# Reshaping a nanobody interface on RimM

The nanobody covered a patch of strands and loops on the ribosome maturation factor RimM from Bacteroidota, where hydrophobic side chains lay alongside a polar loop with exposed backbone.

Target sequence: MNDYIQIGKITNTHGLEGRLSLMHNLGKNKELKQLKHIFIELKRESYIPFFINKITVDNDKELFLILDEVDSVEAAKALAGKEVYLSTEQYEKMKPKDQEVNFVGFEVWDEAFGLIGKVSAIFETPGQLLATVMHQEKEVIVPLNEQTIKSIQIQTKTLKLQLPEGLIEVYLED

Starting nanobody: QVQLVESGGGLVQVGGSLRLSCVVSGSYFHPLLMGWYRQAPGKRREMVADILFGGGTDYAGSVKGRFTISRDNAKKTSYLQMNNVKPEDTGVYYCRLLTLYDYWGQGTQVTVSS

Backbone model:
């Protein structure tokens, strides 16, 4: 099944030709020059392929792109702030292999709720991390940020959180 | 590219103090914590201290009460204040930045002499 993996966000536009700045989490990888297209989420769960005309790999967190059919300042500005994805196949070729931390399997505790369950997936957005936590057969999605994280214990694979009141219960209603 | 550069290591006498610094350069997303680890010759790397970006700290039992970790977000710098050092504190000290990726510095040598 083809899933999409978030890699970053269009943060700015440059010049008159519609050049885009993409902040990403793939590191400075020579394989990035081999990318032929990216997916941009234009609206919720609508991942549209954009083909790459030119790509510049300048540092480990930022790419500069000129995309086919995005050839004006106005067209590029319409993409600012949009989240960028790769297919699972693309991501496996491009991801930093020796530096990635596997949070899958971490046990998640909330100060009020207690044990929620284990992390099954991590989703990265430009503003925050989201973890999918399996609580009995239901997926509970929790934010991981400065406000929610109260402890990270890598050795015991444990996350302790203080989540907004009522958040967990929303996911348990169905 | 994200780089972590430690400084402040060197020779210190038993009972003395030393302050380590770690400056982070480059762009990264979603920082979770910064930490300090150490490795003595012939031993595996061990945690010394962690500080969450939200402010919480954690320490190895062997350094609790003697070492203090702190962070300056504006300077992208983590500090390890080492007080009342002991011979067993000798080793290479590594700075760590945890996001979804695990970044490490090259290390700085700390040697405690009698």
């Amino acid at each position: 099944m083809n899933d999409y993996i978030q890699i970053g966000k269009i943060t700015n536009t440059h010049g008159l030709e519609g050049r885009l700045s993409l902040m990403h989490n793939l590191g400075k990888n020579k394989e990035l020059k081999q990318l032929k297209h990216i997916f941009i989420e234009l609206k919720r769960e609508s991942y549209i392929p954009f083909f790459i005309n030119k790509i510049t790999v300048d540092n480990d967190k930022e790419l500069f792109l000129i995309l086919d059919e995005v050839d004006s300042v106005e067209a590029a500005k319409a993409l600012a702030g949009k989240e960028v994805y790769l297919s699972t196949e693309q991501y496996e070729k491009m991801k930093p292999k020796d530096q990635e931390v596997n949070f899958v399997g971490f046990e998640v505790w909330d100060e009020a709720f207690g044990l929620i369950g284990k992390v099954s997936a991590i989703f990265e957005t430009p503003g925050q991390l989201l973890a999918t936590v399996m609580h009995q057969e239901k997926e509970v999605i929790v934010p991981l940020n400065e406000q929610t994280i109260k402890s990270i214990q890598i050795q015991t694979k444990t996350l302790k959180l203080q989540l907004p009141e009522g958040l967990i219960e929303v996911y348990l209603e169905d | 590219q994200v780089q972590l550069v430690e400084s402040g290591g060197g020779l210190v006498q038993v009972g003395g103090s030393l302050r380590l610094s770690c400056v982070v350069s480059g762009s990264y997303f979603h920082p979770l914590l910064m930490g300090w680890y150490r490795q003595a010759p012939g031993k595996r790397r061990e945690m010394v201290a962690d500080i969450l970006f939200g402010g919480g700290t954690d320490y190895a039992g062997s350094v609790k009460g003697r070492f203090t970790i702190s962070r300056d977000n504006a300077k992208k710098t983590s500090y390890l204040q080492m007080n009342n050092v002991k011979p067993e504190d000798t080793g290479v000290y590594y700075c760590r930045l945890l996001t979804l990726y695990d970044y490490w510095g090259q290390g700085t040598q700390v040697t405690v002499s009698s």

Residues are numbered sequentially along each chain, so the nanobody's numbers follow no antibody convention. At the outset, its CDR1 reached RimM's Glu124, Leu129 and Ile152, its CDR2 lay against the stretch from Ile149 to Gln153, and its CDR3 paired backbone to backbone with the target's Gln99 and Val101. All structures and shifts in binding described here came from computation, with nothing measured. Each mutant was made from, and compared with, the best design so far, called the incumbent.

## 1. Tyr101→Trp/Asp102→Ile

The CDR3 pair Tyr101→Trp/Asp102→Ile was predicted to weaken binding. Tyr101 had hydrogen-bonded to RimM's Tyr91 and rested on Gln99 and Glu100, while Asp102 had paired with the target's Gln99 backbone and touched Val101. The mutant could not be placed reliably, so its contacts offered no explanation. The starting design stayed.

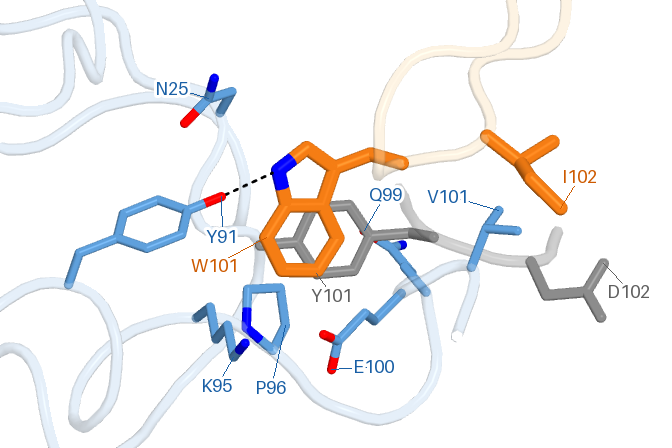
Tyr101→Trp/Asp102→Ile near RimM's Tyr91, Gln99, Glu100 and Val101, with old side chains gray, new ones orange and target residues blue. Only one of the repeated predictions is pictured each time, with dashes for its possible hydrogen bonds; a bond that most other predictions lack is treated as absent in the text.

## 2. Asp102→Ile

Alone, Asp102→Ile was predicted to be tolerated, with no clear gain, and was not adopted. Isoleucine kept the backbone bond to RimM's Gln99 and the contact with Val101, while the nanobody's Leu33 lost its packing on the target's Ile152. A main-chain bond needs no carboxylate, which may explain the tolerance. The previous setback therefore seemed to involve Trp101, at least in that background.

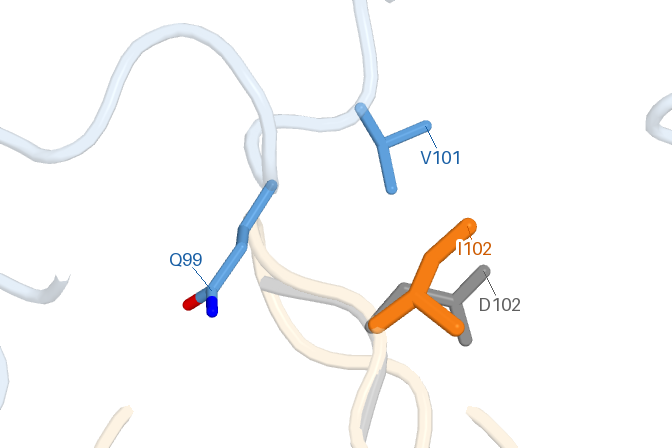
Asp102→Ile beside RimM's Gln99 and Val101, with the old binder superposed on the new pose.

## 3. Leu33→Met/Asp102→Ile

Leu33→Met/Asp102→Ile came out ahead in the prediction and became the incumbent. In CDR1, Met33 only grazed RimM's Ile152, against which leucine had packed, and Ile102 preserved the aspartate's contacts. The nanobody shifted, bringing its Leu98 onto Ile152. Since Ile102 alone had been neutral, methionine made the difference in this pairing, perhaps by letting the interface settle differently.

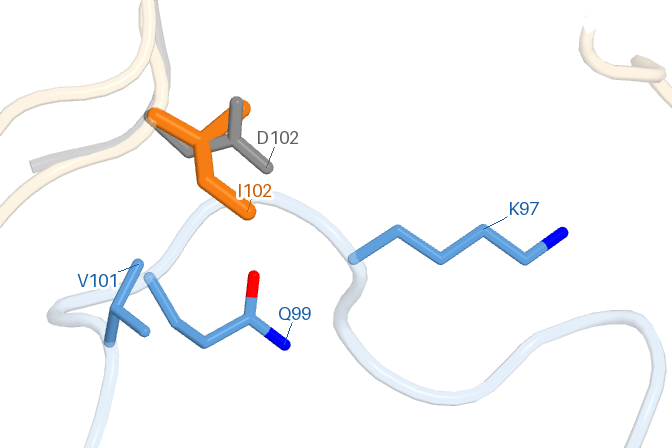
Asp102→Ile with RimM's Lys97, Gln99 and Val101, the old binder overlaid on the new pose.

## 4. His30→Gly/Leu100→Gly

Predicted affinity fell sharply with His30→Gly/Leu100→Gly, and the pair was dropped. His30 in CDR1 had lain against RimM around Glu124, while Leu100 in CDR3 had packed among the target's Phe103, Ile122, Glu124 and Leu129 and bonded to the Val101 backbone. No dependable pose emerged. Two glycines probably removed packing and loosened both loops, although their effects could not be separated.

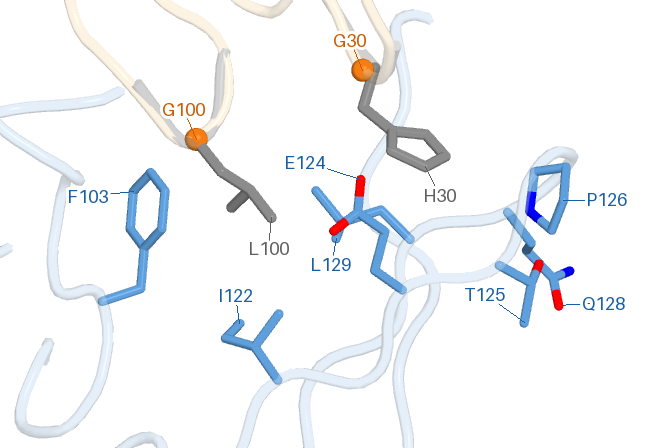
His30→Gly/Leu100→Gly near RimM's Phe103, Ile122, Glu124 and Leu129, with the mutant laid onto the earlier pose.

## 5. Asp58→Tyr/Tyr101→Leu

Asp58→Tyr/Tyr101→Leu was predicted to be severely damaging. In the incumbent, Asp58 of CDR2 only brushed RimM's Gln153, and Tyr101 leaned on the target's Glu100. The mutant's placement was too uncertain to show whether added bulk at 58 or the missing ring at 101 mattered more. Neither replacement was kept.

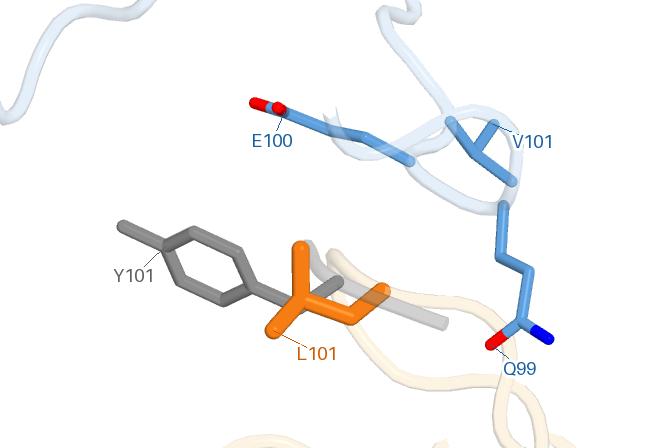
Tyr101→Leu beside RimM's Gln99, Glu100 and Val101.

## 6. Phe29→Leu/Tyr101→Trp

With Phe29→Leu/Tyr101→Trp, predicted affinity rose, and both replacements were carried forward. Leu29 in CDR1 settled against RimM's Glu124 and Pro126, which phenylalanine had scarcely reached, and Trp101 covered the target's Gln99 as well as Glu100. The pose shifted, and the nanobody's His30 gained a hydrogen bond to the backbone of RimM's Gln128.

Leucine may have fitted more closely by the proline, and an indole offers a broad face to the methylenes of polar side chains. Neither could take sole credit, particularly as Trp101 had also been present in the first mutant.

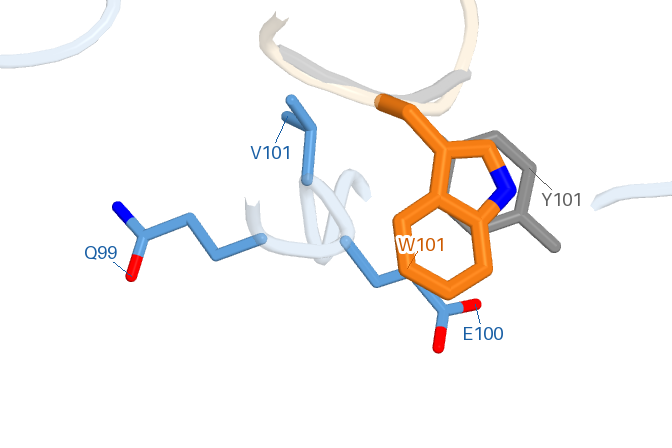
Tyr101→Trp against RimM's Gln99, Glu100 and Val101, with the old binder superposed on the new pose.

## 7. Leu98→Phe

Leu98→Phe in CDR3 was predicted to weaken binding greatly and was discarded. Leucine had rested on RimM's Ile152 and Ile154. The ring retained both and added the target's Val101 and Phe103, while the nanobody's Leu32 picked up RimM's Leu129. These extra contacts did not explain the loss; possibly the rigid ring strained a space better shaped for leucine.

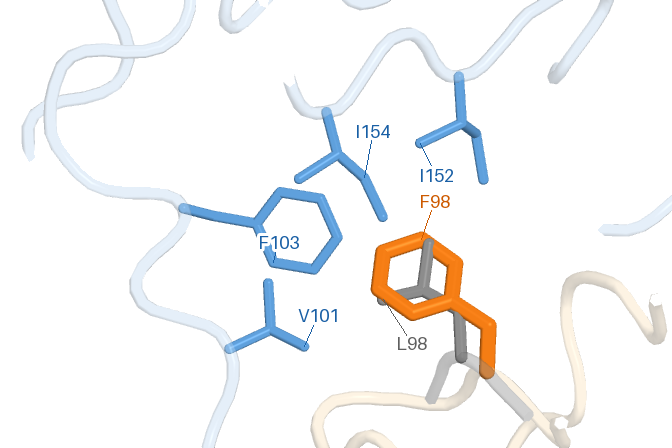
Leu98→Phe among RimM's Val101, Phe103, Ile152 and Ile154.

## 8. Phe53→Val

The CDR2 replacement Phe53→Val was predicted to be advantageous and entered the incumbent. Valine packed against RimM's Glu146, which the ring had merely skimmed. Elsewhere, the nanobody's Leu32 and Trp101 gained contacts with the target's Leu129 and Asp98, respectively. The smaller side chain may have allowed closer seating across the interface.

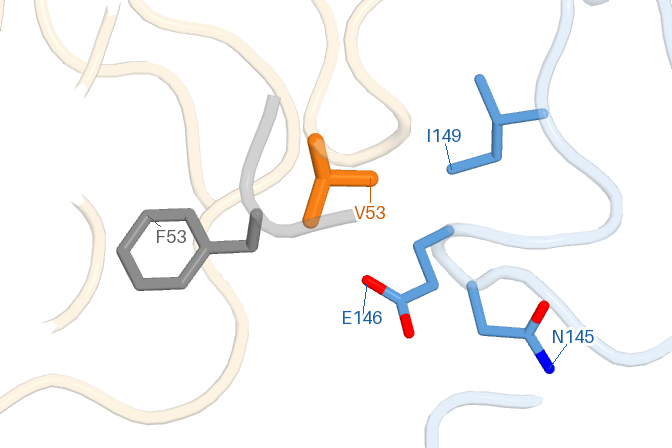
Phe53→Val near RimM's Asn145, Glu146 and Ile149.

## 9. Leu32→Tyr

Leu32→Tyr came out far behind in the prediction. This CDR1 leucine had sat among RimM's Phe103, Leu129 and Ile152. Tyrosine gave up Phe103, reached Leu144 and Ile149, and hydrogen-bonded to the backbones of Leu129 and Leu144. Meanwhile the nanobody's Leu100 lost the target's Ile122 and Glu124. The new bonds apparently could not repay the disturbed packing, and leucine stayed.

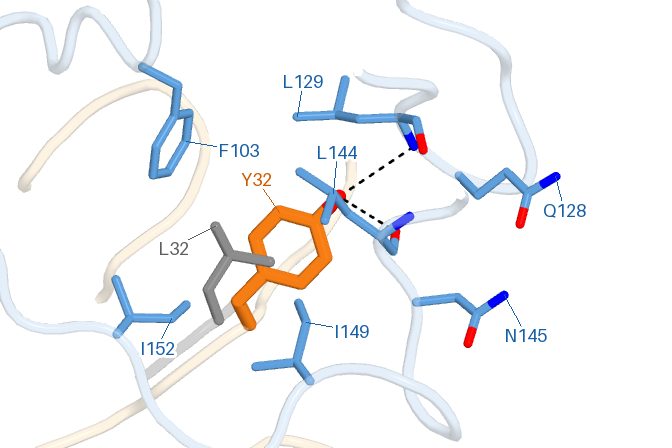
Leu32→Tyr among RimM's Phe103, Leu129, Leu144, Ile149 and Ile152.

## 10. Met33→Phe

A steep fall in predicted affinity followed Met33→Phe, so methionine was retained. It had made only glancing contact with RimM's Ile152, and the mutant had no trustworthy pose. Both leucine and methionine had been accommodated here, suggesting that the position had room for an aliphatic chain but not for a rigid ring.

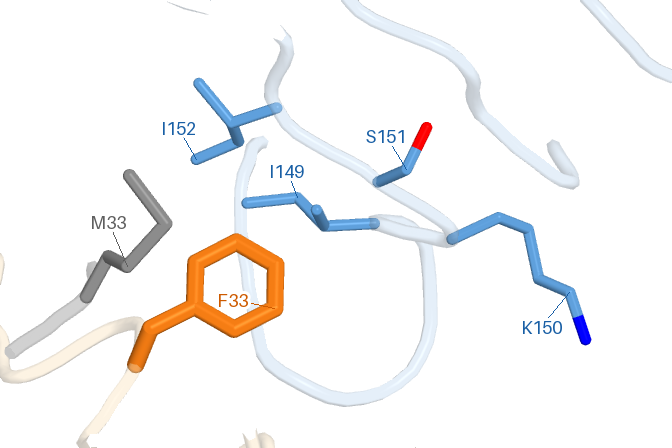
Met33→Phe beside RimM's Ile149, Lys150, Ser151 and Ile152.

## 11. Thr99→Tyr

Thr99→Tyr in CDR3 was predicted to be highly damaging and was set aside. Threonine had hardly touched RimM's Phe103. Tyrosine hydrogen-bonded to the target's Glu124, packed against Glu124 and Leu129, and bonded through its backbone to Asn102, but the nanobody now sat in a different pose. Making room for the ring probably cost it the more favorable arrangement.

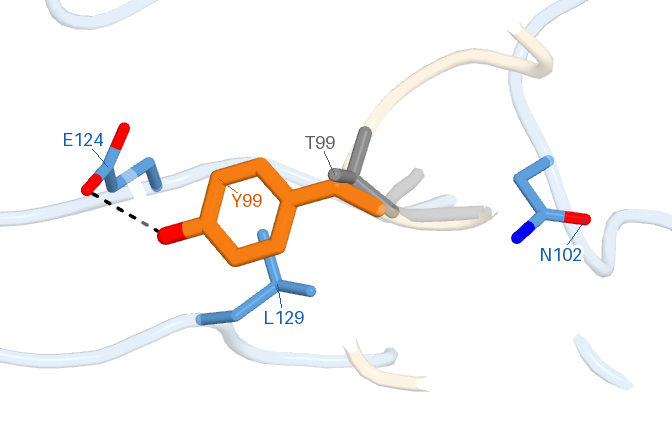
Thr99→Tyr with RimM's Asn102, Glu124 and Leu129, the old binder overlaid on the new pose.

## 12. Ile102→Trp

Predicted affinity dropped heavily with Ile102→Trp, leaving the incumbent in place. Tryptophan kept the backbone bond to RimM's Gln99 and the contact with Val101, but traded packing on Gln99 for Ile154. As the pose shifted, the nanobody's Leu98 lost Ile154 and met the target's Val101. The indole seemed to compete with Leu98 for the same surface, a problem that the smaller aspartate and isoleucine would have avoided.

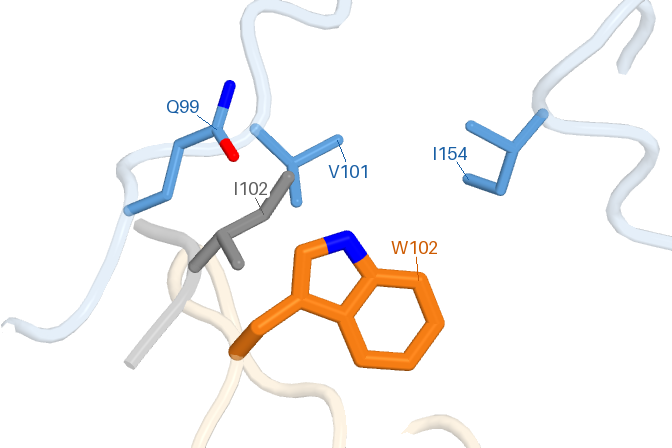
Ile102→Trp near RimM's Gln99, Val101 and Ile154.

## 13. Gly54→Glu/Tyr103→Met

Gly54→Glu/Tyr103→Met was predicted to weaken binding substantially and went no further. Gly54 in CDR2 had just reached RimM's Glu146, and Tyr103 in CDR3 had lain on the target's Asp98. Repulsion between glutamates, loss of glycine's backbone freedom and loss of the ring were all plausible causes, but there was no reliable pose to distinguish them.

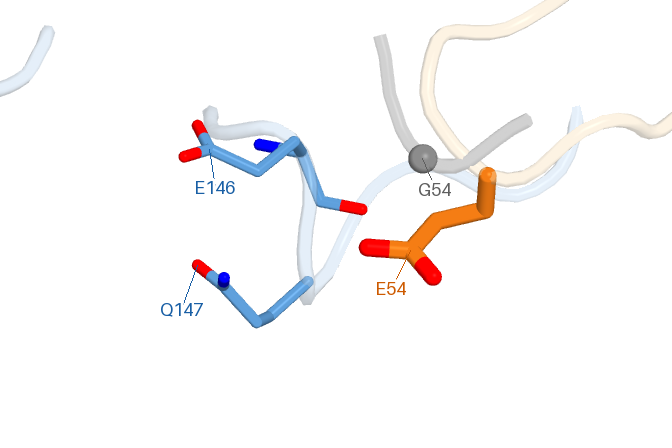
Gly54→Glu beside RimM's Glu146 and Gln147.

## 14. Val53→Tyr/Leu100→Asn

The mutant Val53→Tyr/Leu100→Asn came out behind in the prediction and was not kept. Tyr53, like the original phenylalanine, only skimmed RimM's Glu146. Asn100 held on to the target's Leu129 but lost Phe103, Ile122, Glu124 and the backbone bond to Val101. The pose shifted, with CDR1 exchanging some contacts and the nanobody's Trp101 and Ile102 losing packing on RimM's Asp98 and Gln99. An amide likely suited this largely hydrophobic site poorly, though the ring at 53 may have contributed.

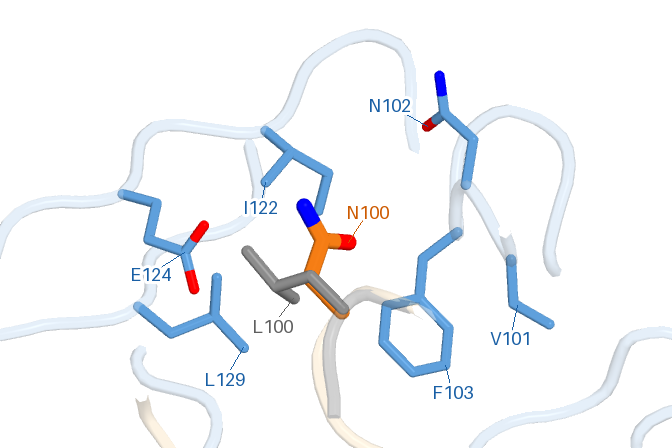
Leu100→Asn among RimM's Val101, Phe103, Ile122, Glu124 and Leu129, with the old binder superposed on the new pose.

## 15. Gly54→Phe/Tyr103→His

Gly54→Phe/Tyr103→His lowered predicted affinity, and the incumbent stood. Phe54 packed against RimM's Glu146, which glycine had only brushed, while His103 kept tyrosine's contact with the target's Asp98 and added a hydrogen bond to it. The contacts did not account for the decline.

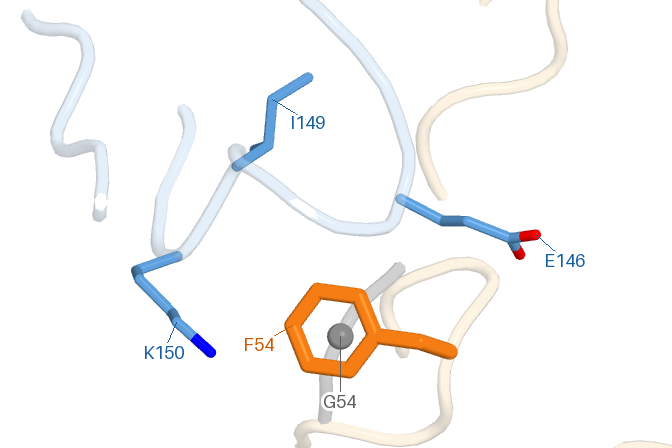
Gly54→Phe near RimM's Glu146, Ile149 and Lys150.

## 16. Gly54→Leu/Tyr103→Pro

Gly54→Leu/Tyr103→Pro was predicted to be very damaging and was rejected. Without a credible pose, the fate of the contacts with RimM's Glu146 and Asp98 was unknown. Proline may have distorted the end of CDR3, or CDR2 may have needed its glycine. Positions 54 and 103 always changed together, so neither could be blamed alone.

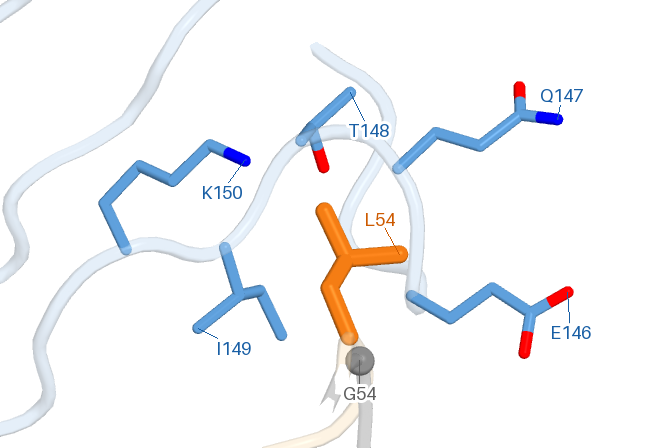
Gly54→Leu near RimM's Glu146, Gln147 and Ile149, with the mutant laid onto the earlier pose.

## The best design

Mutant 8 was the best overall and came out far ahead of the start in the prediction. It carried Phe29→Leu/Leu33→Met/Phe53→Val/Tyr101→Trp/Asp102→Ile.

Final nanobody: QVQLVESGGGLVQVGGSLRLSCVVSGSYLHPLMMGWYRQAPGKRREMVADILVGGGTDYAGSVKGRFTISRDNAKKTSYLQMNNVKPEDTGVYYCRLLTLWIYWGQGTQVTVSS

Its interface was modelled with confidence and included framework residues. The nanobody's Arg45, Tyr94 and Trp104 gathered around RimM's Pro96, while its Tyr94 and Gln106 hydrogen-bonded to the target's Tyr91 and Glu92, respectively. In CDR1, His30 bonded to RimM's Glu124 and the Thr125 backbone.

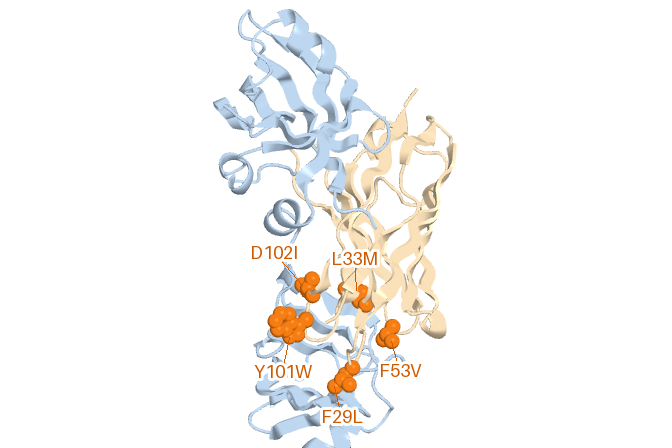
The whole final complex, with RimM pale blue, the nanobody pale orange and side chains that differ from the start shown as orange spheres.

## What RimM wanted from a binder

The predictions favored an aliphatic core, with the nanobody's Leu32, Leu98 and Leu100 covering RimM's Phe103, Ile122, Leu129, Ile152 and Ile154. Beside it, binder positions 100 and 102 paired with the backbone of the target's Val101 and Gln99, and His30 supplied hydrogen bonds. Around the edge, the preferred design had a compact valine at 53, a flexible methionine at 33 with a modest side chain at 102, and Leu29 together with Trp101. Keeping Gly54 and Tyr103 was also favored, on the evidence of paired replacements only.

The predictions argued most consistently against new aromatic rings at binder positions 32, 33, 98, 99 and 102, even where they added contacts or hydrogen bonds. Pairs that put glycine or asparagine at 100 fared poorly too. The side chains favored on this surface were those that fitted while leaving the leucine core and the backbone pairing intact.